The target is a bacterial carboxymuconolactone decarboxylase family protein.

Target sequence: MTIASLTTQGGCEPQLTVHINAALNVGLSPDEVIESIMHCIPYTGFPRVLNAIFVAKRIFEERNLLN

Starting minibinder sequence: MSFAERIAERIERRIEEALENGLSADEIESFLESFAEPFEEYADDPSEESLIRLADRGERFIERLEREGYSDRQLSLFYALYMDIVLFFIFSN

All structures here are computer models, and every effect on binding is an estimate that has not been tested by experiment.

Problem: Is E48Q, in the binder's third helix, a good idea or a bad idea for binding?

Solution: Neither, really. Predicted binding holds steady. The binder's E48 rests against the target's F54, while glutamine, similar in size but uncharged, makes no lasting contact with the target. Neither the charge nor that contact seems to matter much in this design. The starting sequence remains the baseline, the best design so far, on which each new variant is built.

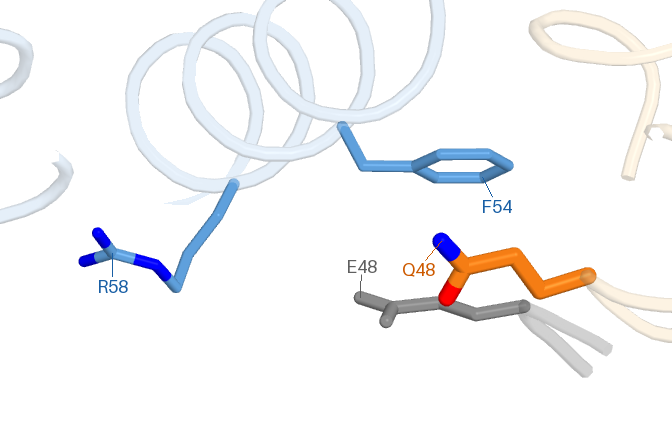
E48Q beside the target's F54 and R58, with the old side chain in gray, the new one in orange and target residues in blue. Throughout, dashed lines are the polar contacts of just the one model drawn; some don't hold up in repeat predictions, and the text doesn't count them.

Problem: Does E59V, also in the binder's third helix, give the target a stronger partner than the baseline?

Solution: No, the prediction is an equivalent one. E59 lies against the target's F46, and the shorter, branched valine loses that contact. The binder's Y79 also slips away from F46. A more hydrophobic residue might seem to suit an aromatic neighbor, but it presumably has to reach the ring to help. The baseline keeps E59.

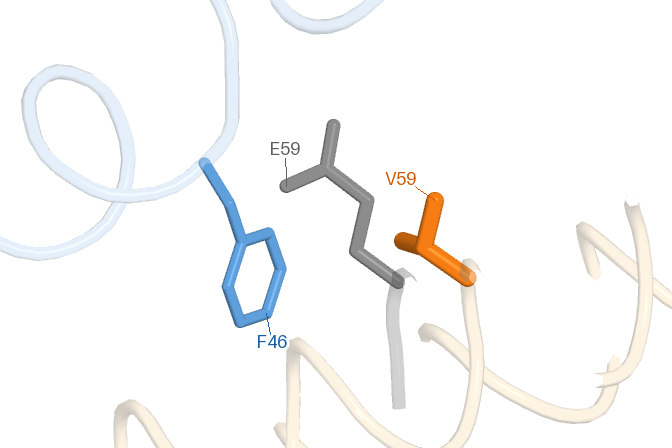
Close-up of E59V with the target's F46.

Problem: Sort F91I, near the end of the binder's fourth helix, into one of three bins: stronger binder, weaker binder or no change.

Solution: Weaker binder, and by a wide predicted margin. F91 nestles among the target's I34, I53, K57, F60 and L66, a largely hydrophobic pocket to which lysine can contribute the carbon part of its side chain. With isoleucine, the model cannot place the binder on the target with confidence, so there are no reliable new contacts to compare. Isoleucine is hydrophobic too, which suggests that the pocket also needs the size and flat shape of the ring. F91 stays.

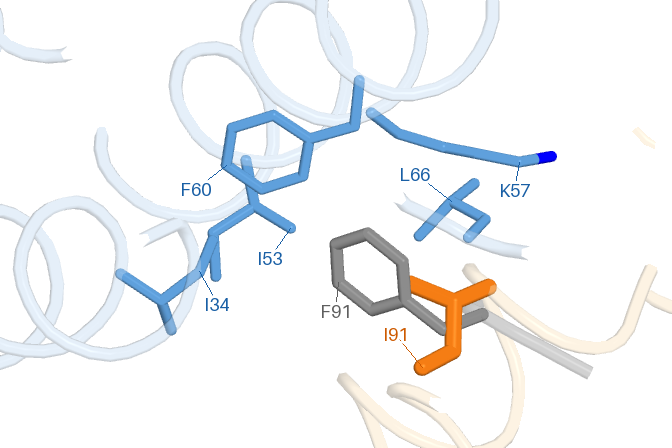
Close-up of F91I with the target's I34, I53, K57, F60 and L66.

Problem: Would E9A, in the binder's first helix, help or hurt binding?

Solution: Neither; binding is expected to stay about the same. Glutamate has no persistent contact with the target here, and neither does alanine. Elsewhere, the binder's Y79 loses touch with the target's F46, again at no evident cost. Alanine suits a helix, but that brings no visible benefit, and the mutation is not kept.

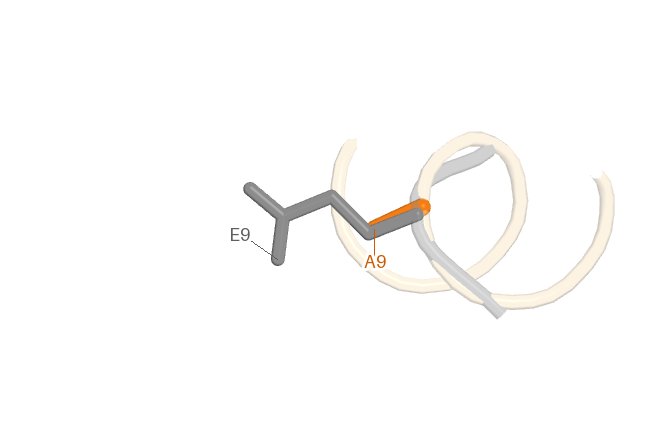
Close-up of E9A, with no target residue near enough to draw.

Problem: Does R10Q, at the next position along that helix, make the binder a stronger partner?

Solution: No, it is modeled as an equivalent one. Neither arginine nor glutamine engages the target consistently. Removing the positive charge therefore breaks no established salt bridge, which probably explains the indifference. The baseline is unchanged.

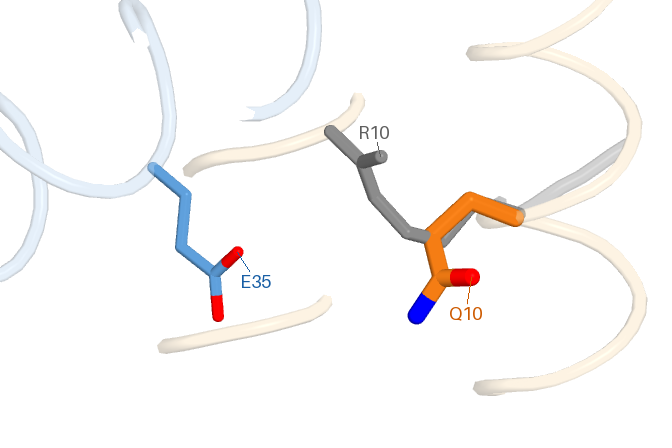
Close-up of R10Q with the target's E35.

Problem: Where does L51A, in the binder's third helix, belong: stronger binder, weaker binder or no change?

Solution: Stronger binder, according to the prediction. L51 touches the target's L50 and F54. Alanine keeps only F54, and the binder's neighboring I52 takes over the contact with L50. Several contacts from the fourth helix disappear: Y82 with the target's F46, L87 with I34, and I90 with I53.

A plausible reading is that the smaller side chain lets the third helix settle more comfortably against the target. The fit can evidently improve even as contacts are lost. L51A joins the baseline.

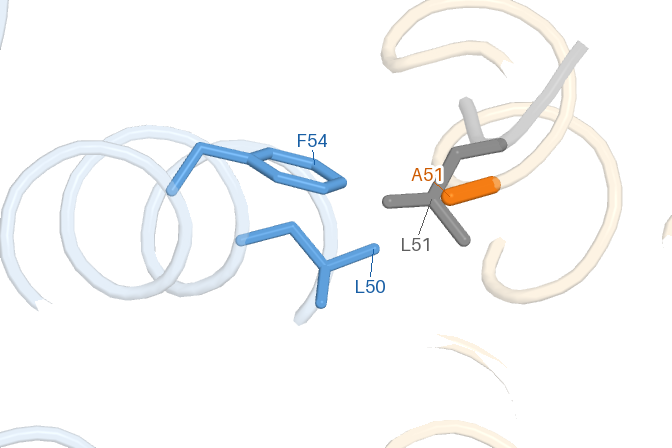
Close-up of L51A with the target's L50 and F54.

Problem: Is N93W, at the binder's C-terminus, a good idea or a bad one?

Solution: A bad idea; predicted binding drops. Asparagine only grazes the target's K57, and the much larger tryptophan does no more. Elsewhere, the binder's Y82 gains contact with the target's F46, I90 with I53, and F91 with F60, none of which explains the decline. The big ring may simply be left exposed, with no pocket to bury it. N93 is retained.

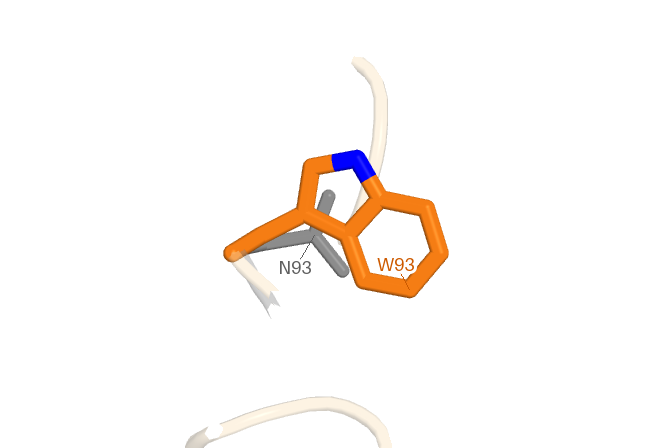
Close-up of N93W, with no target residue close enough to be shown.

Problem: Does F91Q, in the binder's fourth helix, offer the target a stronger partner than the baseline?

Solution: No, a far weaker one is predicted. In the current baseline, F91 sits against the target's I34, I53, K57 and L66. With glutamine, no trustworthy bound arrangement emerges. A flexible polar amide is probably a poor substitute for a rigid nonpolar ring in these surroundings. As with isoleucine, giving up the ring is costly, and F91 stays.

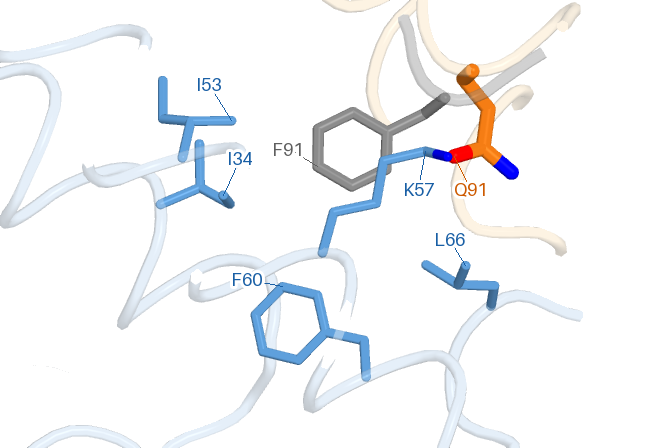
Close-up of F91Q with the target's I34, I53, K57, F60 and L66.

Problem: Place I90V, in the binder's fourth helix, in a bin: stronger, weaker or no change.

Solution: No change in computed binding to speak of. I90 leans on the target's F54 and forms a hydrogen bond from its backbone to K57. Valine preserves both and also nudges against K57, while the binder's V86 picks up the target's L50. A backbone hydrogen bond does not require a particular side chain, and valine is a slightly smaller version of the same branched, nonpolar type, so the tolerance makes sense. The baseline keeps I90.

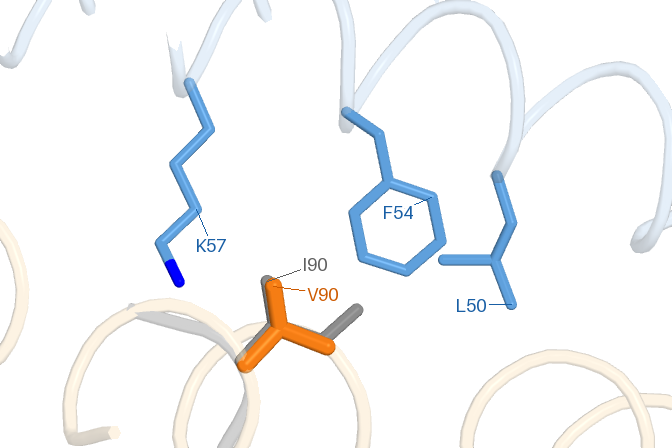
Close-up of I90V with the target's L50, F54 and K57.

Problem: Is A51F, back in the binder's third helix, good or bad for binding?

Solution: Bad; modeled affinity falls. Phenylalanine touches the target's F54, just as alanine does, and its extra bulk finds no further partner. The fourth-helix contacts that vanished with L51A return: Y82 with the target's F46, L87 with I34, and I90 with I53. Leucine and phenylalanine thus share this pattern, and both trail alanine, supporting the inference that a small residue fits best. A51 stays.

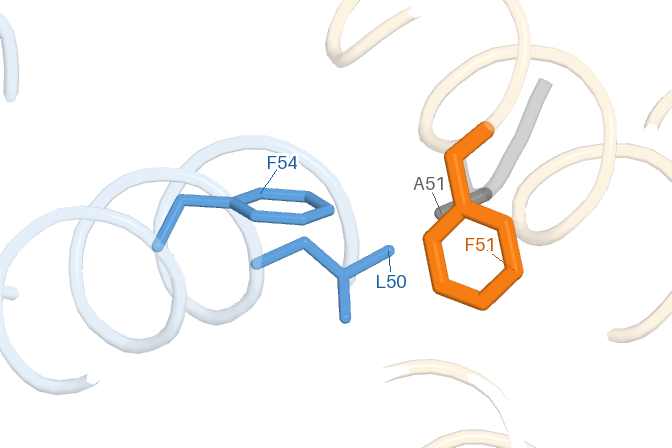
Close-up of A51F with the target's L50 and F54.

Problem: Would the target find a stronger partner in a binder carrying F91Y?

Solution: No, a much weaker one in the prediction. Tyrosine keeps the ring's contacts with the target's I34, I53, K57 and L66, adds F60, and forms hydrogen bonds to the backbone of I53 and K57. Those contacts alone do not account for the loss. One possibility is that the added hydroxyl crowds a snug pocket, or costs more to strip of water than its hydrogen bonds repay. Together with isoleucine and glutamine, this suggests a site that demands both the shape and the nonpolar character of phenylalanine. F91 is kept.

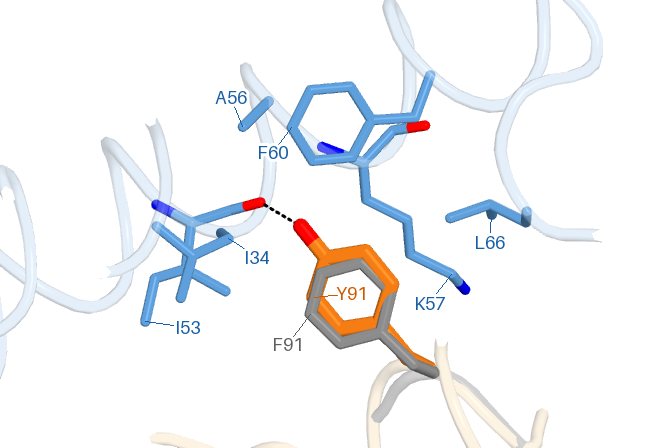
Close-up of F91Y with the target's I34, I53, A56, K57, F60 and L66.

Problem: Sort A43R, in the binder's second helix, as a stronger binder, a weaker binder or no change.

Solution: Weaker binder, as modeled. Neither alanine nor arginine holds a contact with the target, so the interface offers no direct explanation. The long, charged side chain might disturb the binder's own structure, but that is conjecture. The mutation is dropped.

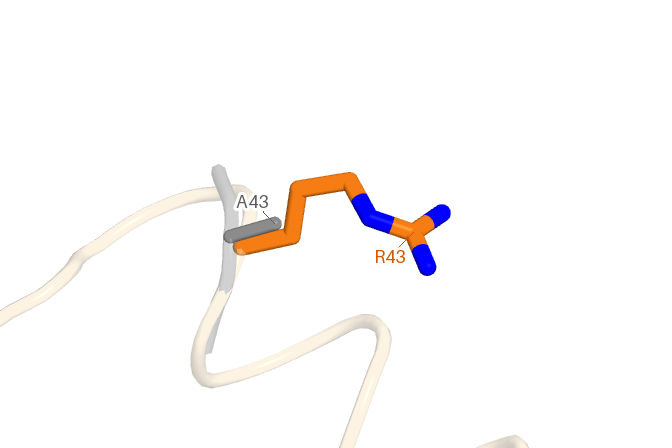
Close-up of A43R, with no target residue within drawing range.

Problem: Is R6Y, in the binder's first helix, a good or a bad move for binding?

Solution: A bad move; affinity is expected to decline. R6 forms a salt bridge with the target's D31. Tyrosine lies against D31 and hydrogen bonds to it, but carries no positive charge to match the aspartate. The binder's R10 gains a salt bridge with the target's E35, yet the variant still falls short. A neutral hydrogen bond appears to be an inadequate replacement for the original charge pair, and R6 remains.

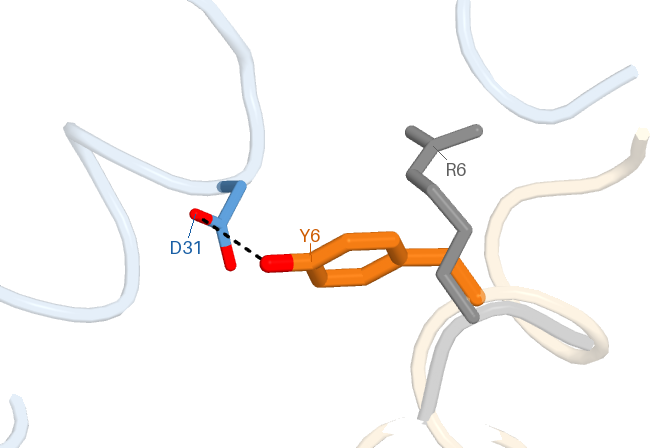
Close-up of R6Y with the target's D31.

Problem: Does R6M give the target a stronger partner than the baseline?

Solution: No, the computed partner is weaker. Methionine is long and flexible like arginine and still touches the target's D31, but it cannot form the salt bridge. The binder's R10 now pairs with both D31 and E35 on the target, without restoring predicted binding. It seems to matter which position supplies the positive charge. The baseline keeps R6.

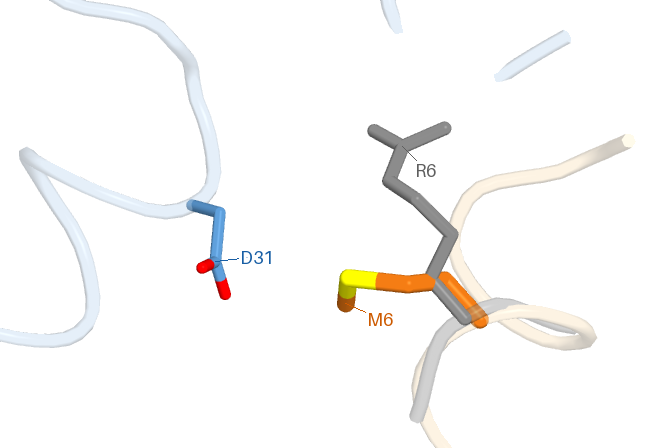
Close-up of R6M with the target's D31.

Problem: Which bin takes R6L: stronger binder, weaker binder or no change?

Solution: Weaker binder, by prediction. Leucine gives up the salt bridge to the target's D31 and finds no stable contact in its place. The binder's R10 bridges to D31 instead, while Y82 meets the target's F46 and I90 meets K57, but these gains do not make up the difference. Tyrosine, methionine and leucine differ in shape and all lack a charge, so the lost pairing of position 6 with D31 is the likeliest common cause. R6 stays.

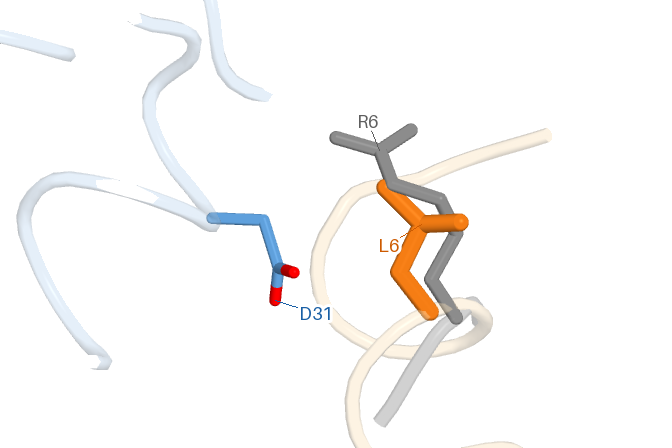
Close-up of R6L with the target's D31.

Problem: Is A51E, in the binder's third helix, a good idea or a bad idea?

Solution: A bad idea; predicted binding drops sharply. Glutamate still touches the target's F54, but its neighbors lose their hold. The binder's E48 gives up both its contact with F54 and a salt bridge it makes with the target's R58 in the baseline, and I52 parts from the target's L50. New contacts from the binder's Y82 to F46, L87 to I34, and F91 to F60 do not compensate. Glutamate brings extra bulk and a charge to a hydrophobic patch, which may be why it fares even worse than phenylalanine. A51 is retained.

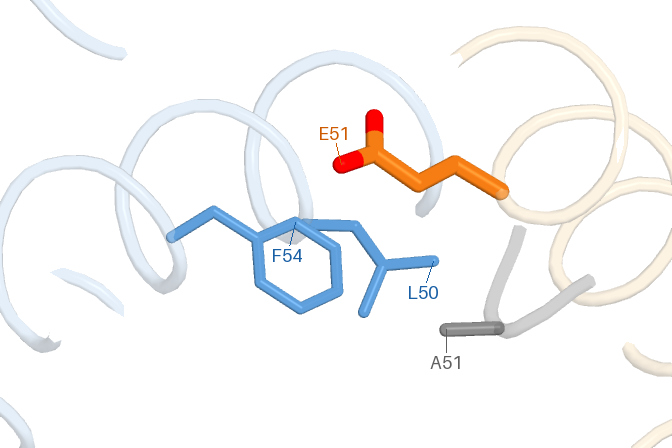
Close-up of A51E with the target's L50 and F54.

Problem: Does Y79F, in the binder's fourth helix, make a stronger partner for the target than the baseline?

Solution: Yes, a far stronger one is predicted. Y79 touches the target's I41, whereas phenylalanine, the same ring without the hydroxyl, lies against F46. Elsewhere, the binder's E48 trades its salt bridge with the target's R58 for a hydrogen bond to N51, and I90 regains the target's I53. Removing the hydroxyl plausibly lets the ring sit better against a nonpolar surface, though the accompanying shifts may contribute too. Y79F joins the baseline.

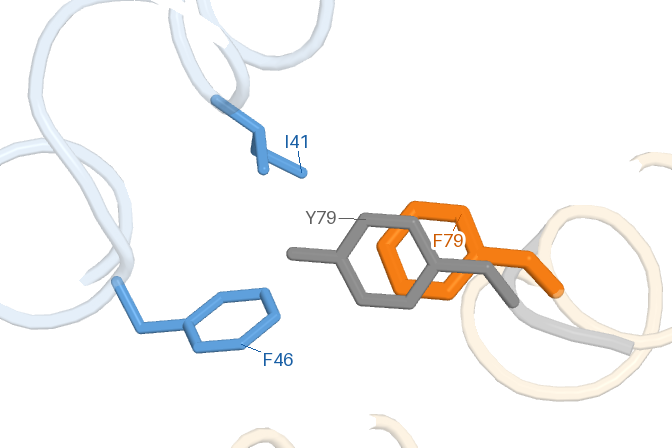
Close-up of Y79F with the target's I41 and F46.

The best design overall is L51A/Y79F. It is predicted to bind far better than the starting design, and its interface is modeled with confidence.

Final sequence: MSFAERIAERIERRIEEALENGLSADEIESFLESFAEPFEEYADDPSEESAIRLADRGERFIERLEREGYSDRQLSLFFALYMDIVLFFIFSN

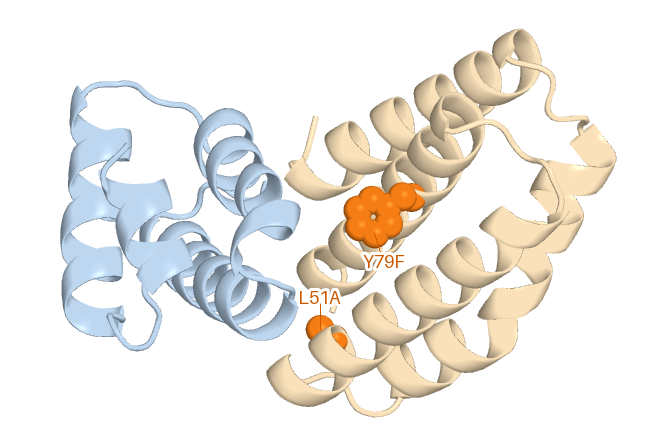
The whole final complex, with the target in pale blue, the binder in pale orange and the side chains that differ from the start as orange spheres.

Against this target, the predictions favor a mostly nonpolar binding face with closely matched side chains. They favor phenylalanine at binder position 91, in the pocket of the target's I34, I53, K57, F60 and L66, and phenylalanine over tyrosine at 79, against the target's F46. Position 51 does best with a small alanine beside the target's F54, and position 6 with an arginine paired to the target's D31. Position 90 accepts isoleucine or valine, with its backbone bonded to the target's K57. The binder's F3, I52, A55, M83 and L87 supply further hydrophobic contact, although their individual importance is untested.

The substitutions tried at binder positions 9, 10, 48 and 59 make little predicted difference. The models argue against replacing F91, even with tyrosine, and against bulk or negative charge at 51, an uncharged residue at 6, arginine at 43 and tryptophan at 93. Extra contacts alone are a poor guide, since several variants gain them and are still predicted to bind more weakly.